# Fitting a helical minibinder to a DUF1367 protein

The site on this DUF1367 domain-containing protein from Burkholderiales mixes nonpolar helical surface with charged side chains and exposed backbone. A binder has to displace water from such a surface without stranding polar groups that need partners.

Target sequence: MEILLTKAADGTLRPLDEAQADLLKRYATDTLIRCEVKQVRNPRFHRKFFALLTLGFESWEPPILEYKGFEVQKDFEHFREDVTIAAGFYVVTTNLHGSVRLRAQSISFASMKQDEFERLYNAVANVLLQKVLTRYTRADLDQVINRVLGFCS

Starting 77-residue minibinder: SMKEAEVEYYKEEIEKAVGKAYGKIMRLNEKDADELDAVMEELKDEYHANLENPEALKEIVEKLEAVVEEAKEKLAQ

Modelled complex:
């Protein structure tokens, strides 16, 4: 069985997303688990996609800064989900009331082809340019992302 | 290990701050952008010289946030 993990800042290996976390529910807490760990093959897709999301998130000014006296805080995971759904990458689900709900599609860079990544990246970039980075042209966005990647590589 | 976790944490913070800095710098006039780009190049060199030093990486985050604040102040003028 393959489960995708990310290494957190504290050094722990954590499920990449909720779908990966659900795979771990088959194991009881505090059990010994033997595994083989390998790095994902496509770090460039992951890095480029998250550079795009991070730029958008850090630049985003929420429409509501205060709610009933409480400061409204930005949450990266909620932002990522909203942008991914808006970009058209979702699964359709339903609840006990029969309402339709969209959930952000889980993204796996390990097996993703170049053209699949370009479609995902372009769709998310377009959402960000329309809703968050409204002062940017696409060329501006590409330049900033290239500079971020160049700084960190 | 704890050191490895700190390094990874600050590298993520650096990537966030770099994105904020370059995003704001691009909106500045040419003169102000050139000044802050020079600071960014120095920080890039410092970053790559200290990839496994969590204390140095923390200082780099702070310096990047200072660039972000300076760019923000210039945009408000």
């Amino acid at each position: 069985m393959e489960i995708l993990l990310t290494k957190a800042a504290d050094g722990t290996l954590r499920p990449l997303d909720e779908a990966q976390a659900d795979l771990l529910k088959r194991y009881a807490t505090d059990t010994l688990i033997r595994c083989e760990v390998k790095q994902v093959r496509n770090p460039r897709f992951h890095r480029k996609f998250f550079a795009l999301l991070t730029l958008g998130f850090e630049s985003w000014e929420p429409p509501i800064l205060e709610y009933k006296g409480f400061e409204v805080q930005k949450d990266f995971e909620h932002f990522r989900e909203d942008v991914t759904i808006a970009a058209g990458f979702y699964v359709v689900t339903t609840n006990l009331h029969g309402s339709v709900r969209l959930r952000a599609q889980s993204i796996s860079f390990a097996s993703m082809k170049q053209d699949e990544f370009e479609r995902l990246y372009n769709a998310v970039a377009n959402v960000l340019l329309q809703k968050v980075l409204t002062r940017y042209t696409r060329a501006d966005l590409d330049q900033v992302i290239n500079r971020v990647l160049g700084f960190c590589s | 290990s704890m050191k490895e976790a700190e390094v990874e944490y600050y590298k993520e913070e650096i990537e966030k701050a770099v994105g904020k800095a370059y995003g704001k710098i691009m909106r500045l006039n040419e003169k102000d952008a050139d000044e802050l780009d020079a600071v960014m190049e120095e920080l890039k060199d410092e970053y790559h010289a200290n990839l496994e030093n969590p204390e140095a990486l923390k200082e780099i985050v702070e310096k990047l946030e200072a660039v972000v604040e300076e760019a923000k102040e210039k945009l408000a003028q």

Every structure and binding effect described here came from computation rather than measurement. Each step altered the reference, meaning the best binder so far, and all changed residues belonged to the binder.

## Step 1: Val18Ala and Tyr22Phe

Val18Ala with Tyr22Phe was predicted to be tolerated, without gain. In the binder's first helix, Ala18 still reached target Phe151 but lost Val148, while Phe22 kept the tyrosine's packing, suggesting that the hydroxyl mattered little. The starting design remained the reference.

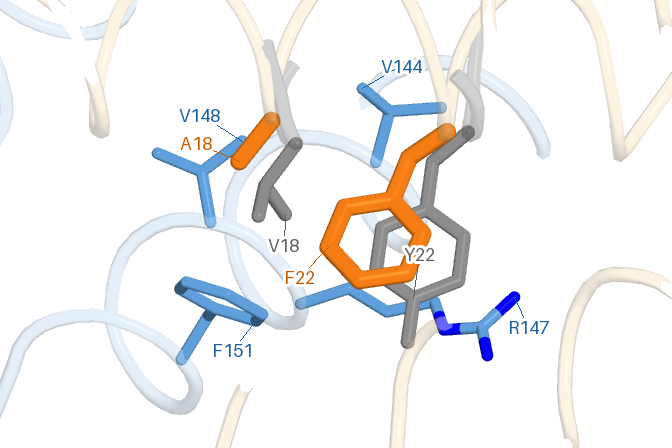
Val18Ala and Tyr22Phe near target Arg147, Val148 and Phe151, with old side chains gray, new ones orange and target residues blue. Only one of the repeated predictions is pictured each time, with dashes for its possible hydrogen bonds; a bond that most other predictions lack is treated as absent in the text.

## Step 2: Glu15Phe and Gly23Ile

Glu15Phe and Gly23Ile were predicted to be advantageous. Glu15 had met only target Cys152, whereas Phe15 also covered Phe50, Ala51, Thr54 and Val148. Ile23 kept the backbone hydrogen bond to target Tyr136 and added packing against that residue, Leu55 and Val144. Both changes probably buried nonpolar surface, and they were carried forward together.

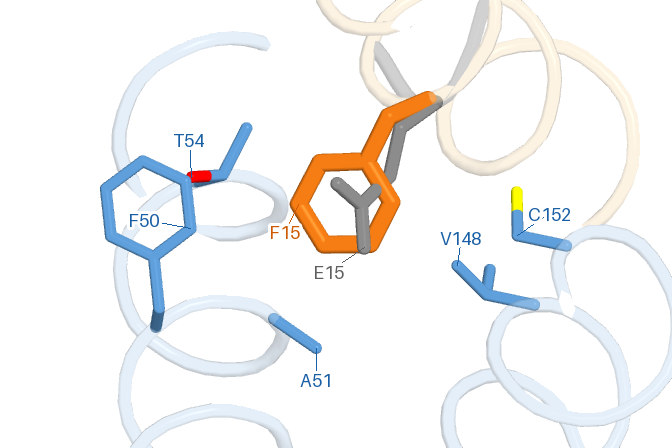
Glu15Phe near target Phe50, Ala51, Thr54 and Cys152, with the old binder overlaid on the new pose.

## Step 3: Leu43Met and Tyr47Ile

The Leu43Met and Tyr47Ile variant was inferior by the score. In the binder's second helix, Met43 only grazed target Phe151, where leucine had rested, and Ile47 lost target Cys152. Binder His48 also lost its hydrogen bond to the Phe151 backbone.

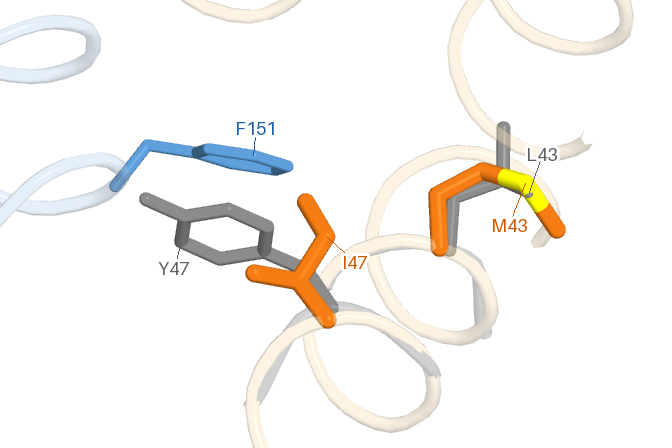
Leu43Met and Tyr47Ile beside target Phe151, with the old binder overlaid on the new pose.

## Step 4: Met26Asn, Leu43Met and His48Thr

Together, Met26Asn, Leu43Met and His48Thr were predicted to be harmful. Asn26 traded packing against target Tyr136, Asp140 and Val144 for a hydrogen bond to Asp140. Met43 stayed against target Phe151, but Thr48 gave up the backbone hydrogen bond, and binder Tyr47 lost target Cys152. Any of these losses could have contributed.

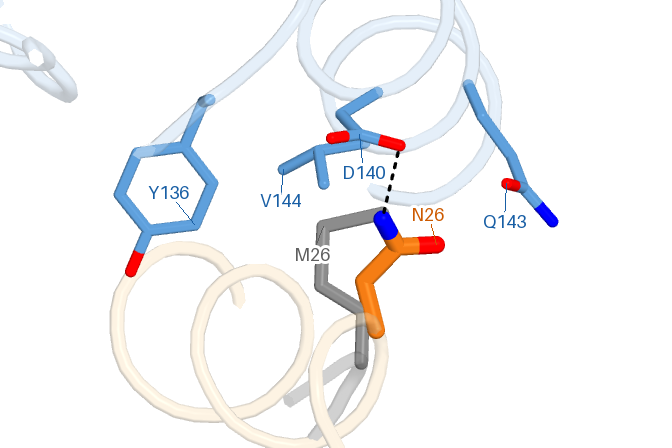
Met26Asn near target Tyr136, Asp140 and Val144.

## Step 5: Tyr22Ile, Met26Phe and Arg27Gln

Tyr22Ile, Met26Phe and Arg27Gln gave a design inferior by the score. The binder shifted, with Ile22 losing target Phe151 and Phe26 losing target Asp140. Gln27 removed a like charge near target Arg135, but also surrendered a hydrogen bond to its backbone and packing against Tyr136.

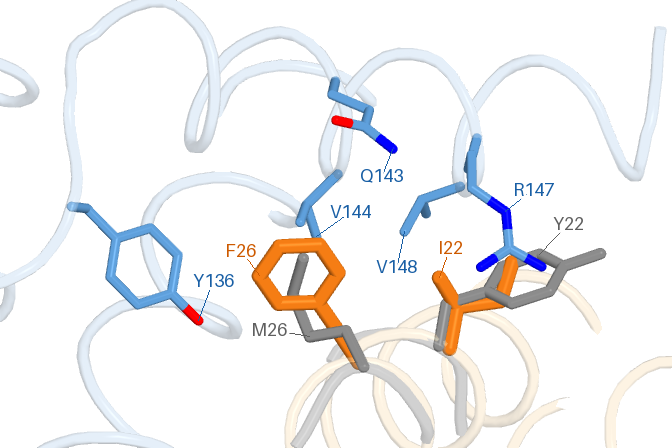
Tyr22Ile and Met26Phe near target Tyr136, Val144 and Arg147, with the old binder overlaid on the new pose.

## Step 6: Ile23Val and Tyr47Ile

Pairing Ile23Val with Tyr47Ile was predicted to be severely damaging. The shorter Val23 lost target Val144 and the hydrogen bond to Tyr136. As in step 3, Ile47 lost target Cys152, while binder residues 43 and 48 lost their hold on target Phe151. The tyrosine may therefore have supported its neighbors.

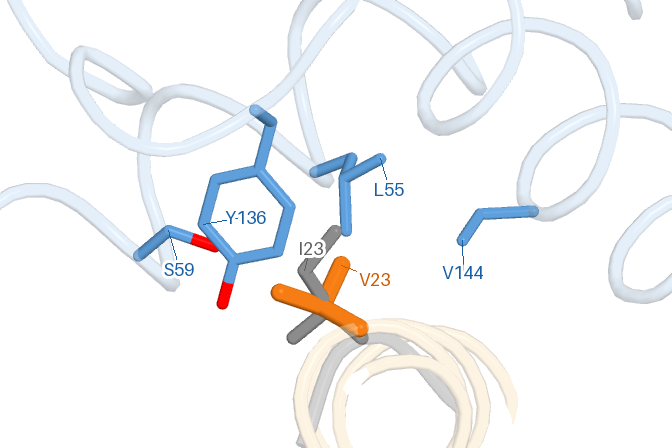
Ile23Val near target Leu55, Tyr136 and Val144.

## Step 7: Lys20Met and Ile23Thr

Lys20Met and Ile23Thr were predicted to be harmless, though no improvement. Met20 kept target Glu58 and added Ser59. Thr23, branched like isoleucine, preserved its packing and backbone hydrogen bond. Since threonine is about as small as valine, size alone at position 23 seemed unlikely to explain step 6. The reference stood.

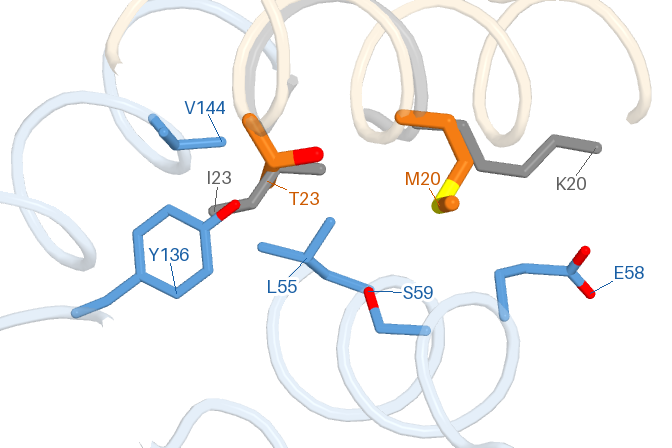
Lys20Met and Ile23Thr near target Leu55, Glu58, Ser59 and Tyr136.

## Step 8: Glu12Gln, Lys16Asn and Ile23Trp

With Glu12Gln, Lys16Asn and Ile23Trp, the design was far inferior by the score. Position 12 stayed peripheral, and Asn16 gave up packing against target Thr54 and Glu58. Trp23 reached target Leu133 and Leu141 but lost the hydrogen bond to Tyr136, perhaps because its bulk disturbed the helix's seating.

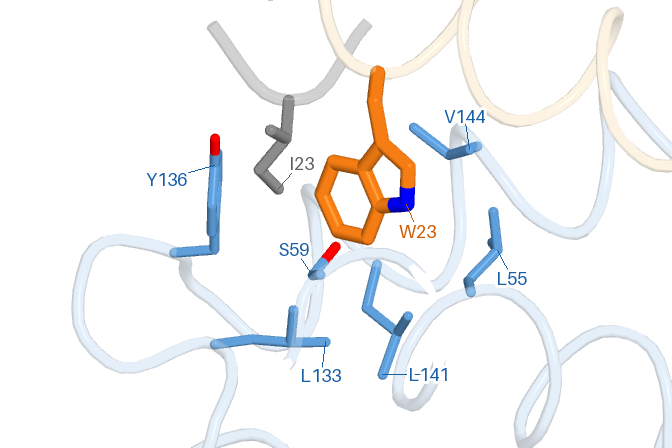
Ile23Trp near target Leu55, Leu133, Tyr136 and Leu141.

## Step 9: Lys16Tyr, Gly19Arg and Met40Val

Lys16Tyr, Gly19Arg and Met40Val were predicted to be helpful. Where glycine had hardly reached the target, Arg19 lay against target Ala51 and Val148, plausibly using its nonpolar stem. Tyr16 made no lasting contact, and Val40 retained target Phe151.

The binder also shifted. Its Ile14 reached target Phe151, and its Phe15 exchanged target Phe50, Ala51 and Cys152 for Arg47 and Leu149. No change could be credited alone, and all three entered the reference.

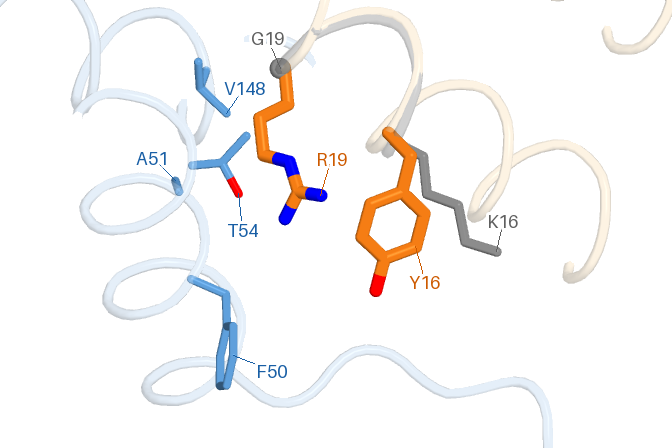
Lys16Tyr and Gly19Arg near target Ala51, Thr54 and Val148, with the old binder overlaid on the new pose.

## Step 10: Glu12Trp and Phe15Tyr

Glu12Trp with Phe15Tyr was predicted to be damaging. Trp12 replaced a salt bridge to target Arg47 with packing against that residue and Leu16. Tyr15 formed a hydrogen bond to the Arg47 backbone but lost target Leu149. The new contacts apparently did not repay the losses.

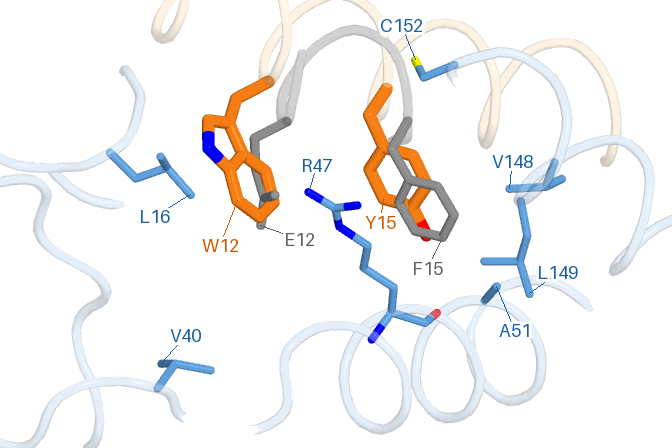
Glu12Trp and Phe15Tyr near target Leu16, Arg47 and Leu149.

## Step 11: Phe15Met, Ile23His and His48Asp

Phe15Met, Ile23His and His48Asp were predicted to be very harmful. The original residues had supplied nonpolar packing and the hydrogen bond to target Phe151. The variant could not be placed reliably, so no new contacts could explain the result.

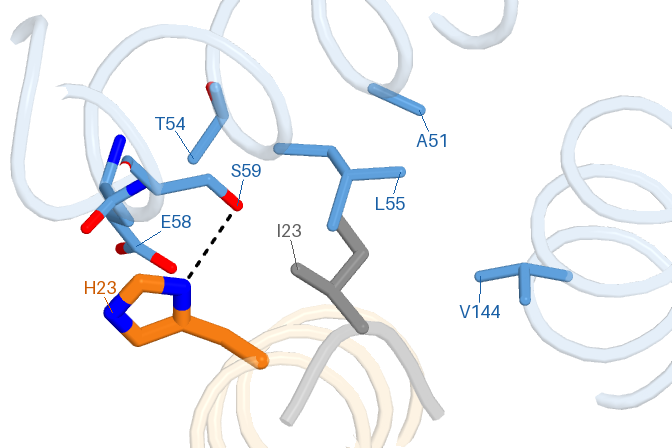
Ile23His near target Thr54, Leu55 and Glu58.

## Step 12: Phe15Glu, Ile23Glu and Met26Gly

Introducing Phe15Glu, Ile23Glu and Met26Gly left the design far inferior by the score. In a shifted pose, Glu15 met only target Cys152, and Gly26 had no stable partner. Glu23 hydrogen-bonded to target Ser59, but replacing nonpolar side chains with carboxylates probably made water costlier to displace.

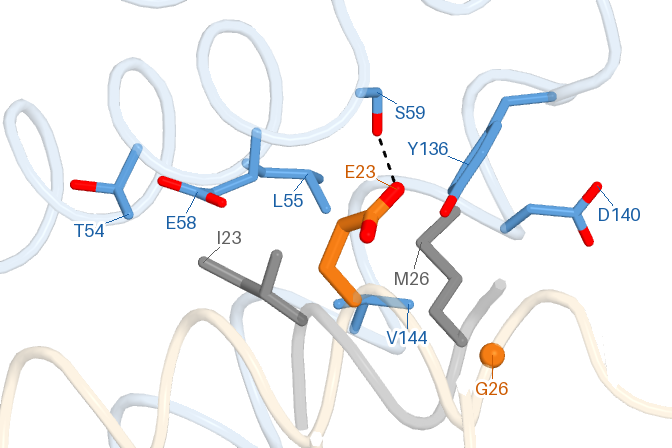
Ile23Glu and Met26Gly near target Leu55, Ser59 and Tyr136.

## Step 13: Glu6Lys, Phe15His and Leu43Glu

Glu6Lys, Phe15His and Leu43Glu were predicted to be highly damaging. Positions 6 and 43 had little or no target contact before or after. His15 left target Arg47, Val148 and Leu149 for Cys152, and the shifted binder lost the salt bridge from its Lys24 to target Glu58. The more polar ring may have suited this patch poorly.

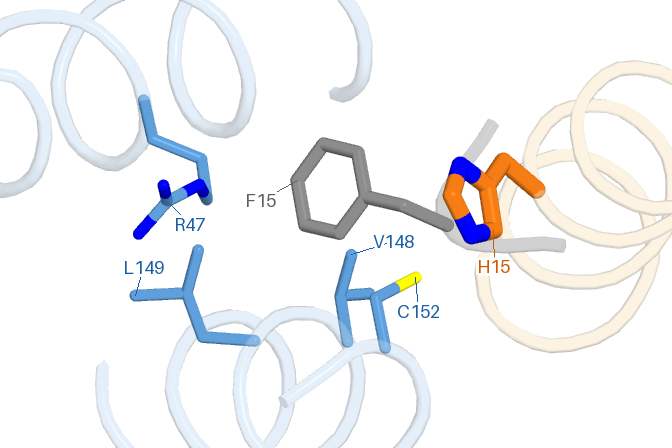
Phe15His near target Arg47, Val148, Leu149 and Cys152.

## Step 14: Glu8Tyr, Tyr9Phe and Arg19His

By the score, the Glu8Tyr, Tyr9Phe and Arg19His variant was far inferior. Positions 8 and 9 remained marginal. His19 added target Thr54, Leu55 and a hydrogen bond to the Ala51 backbone. However, the pose moved, separating binder Phe15 from target Leu149 and binder His48 from target Cys152.

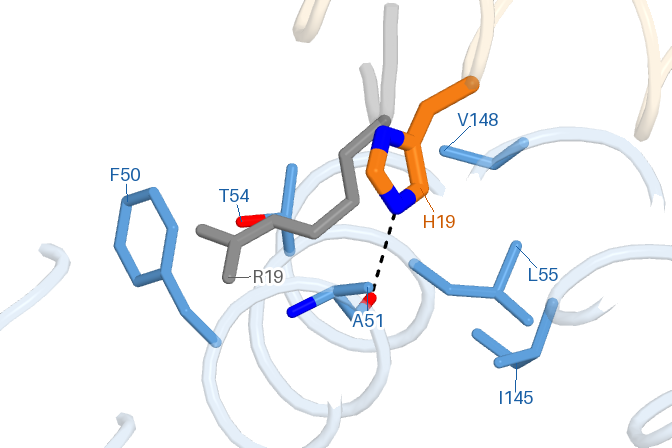
Arg19His near target Ala51, Thr54, Leu55 and Val148.

## Step 15: Glu6Leu, Arg19Ile and Arg27Lys

The combination of Glu6Leu, Arg19Ile and Arg27Lys was predicted to be strongly harmful. Leu6 merely brushed the target, and Ile19 kept arginine's partners while adding target Thr54. Lys27 lost a hydrogen bond to the backbone of target Glu58, and binder Met26 and His48 lost target Leu55 and Cys152, respectively. These differences did not clearly explain so large a decline.

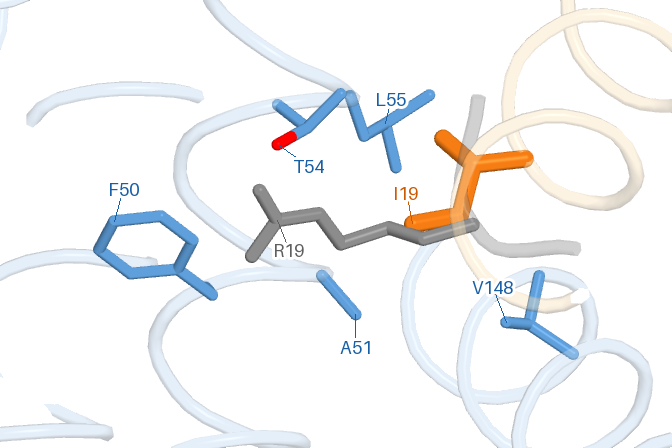
Arg19Ile near target Ala51, Thr54 and Val148.

## Step 16: Lys24Met and Met26Ser

Lys24Met and Met26Ser were predicted to be tolerated, leaving the reference in place. Met24 forfeited the salt bridge to target Glu58. Ser26 lost methionine's broad packing but stayed against target Tyr136 and formed hydrogen bonds with it, which may have compensated.

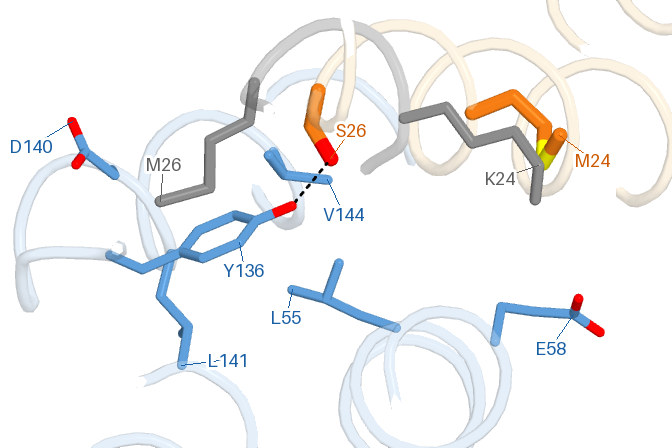
Lys24Met and Met26Ser near target Glu58, Tyr136 and Asp140.

## Step 17: Phe15Gln and Lys24Arg

Phe15Gln with Lys24Arg was predicted to be severely damaging. Gln15 met only target Cys152, Arg24 lost the salt bridge, and binder Ile23 and Met26 shed some packing. Because losing that bridge had been tolerated in step 16, the missing phenyl ring was the likelier cause.

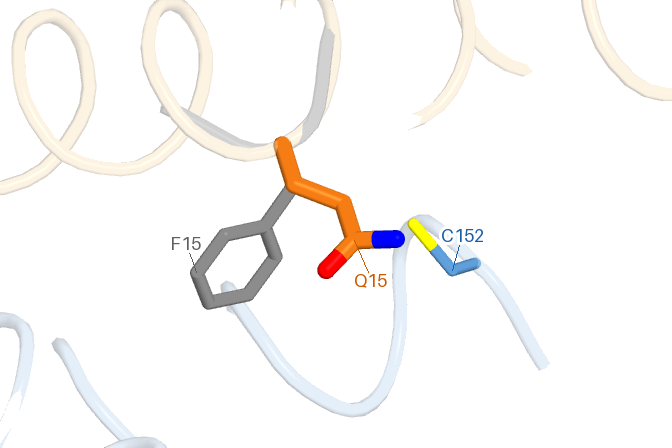
Phe15Gln beside target Cys152, with the old binder overlaid on the new pose.

## The resulting design

The best design came from step 9 and was far superior to the start by the score, with a confidently predicted interface. It carried Glu15Phe, Lys16Tyr, Gly19Arg, Gly23Ile and Met40Val.

Final sequence: SMKEAEVEYYKEEIFYAVRKAYIKIMRLNEKDADELDAVVEELKDEYHANLENPEALKEIVEKLEAVVEEAKEKLAQ

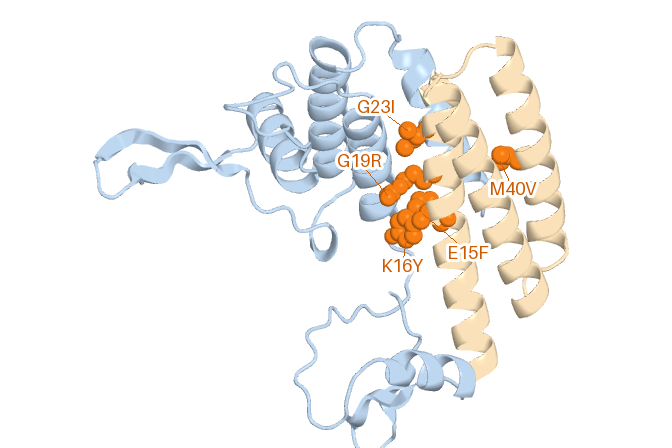
The whole final complex, with the target pale blue, the binder pale orange and side chains differing from the start as orange spheres.

## What this target wants from a binder

The predictions favored a largely nonpolar face on the first helix, with Phe15 against target Arg47, Val148 and Leu149, Arg19 across target Ala51 and Val148, and a medium-sized branched residue at position 23 against target Leu55. Position 26 accepted methionine for packing or serine for hydrogen bonding to target Tyr136.

On the second helix, they favored surrounding target Phe151 and Cys152 with a nonpolar residue at 40, aromatic Tyr47 and hydrogen-bonding His48. Acidic binder residues 12 and 37 paired with target Arg47 and Arg147, respectively.

Because changes always came in groups, individual roles remained inferences. With that caution, the predictions argued against replacing Phe15 or Arg19, putting a bulky ring or a charge at position 23, or breaking the hydrogen bond from His48 to the target backbone.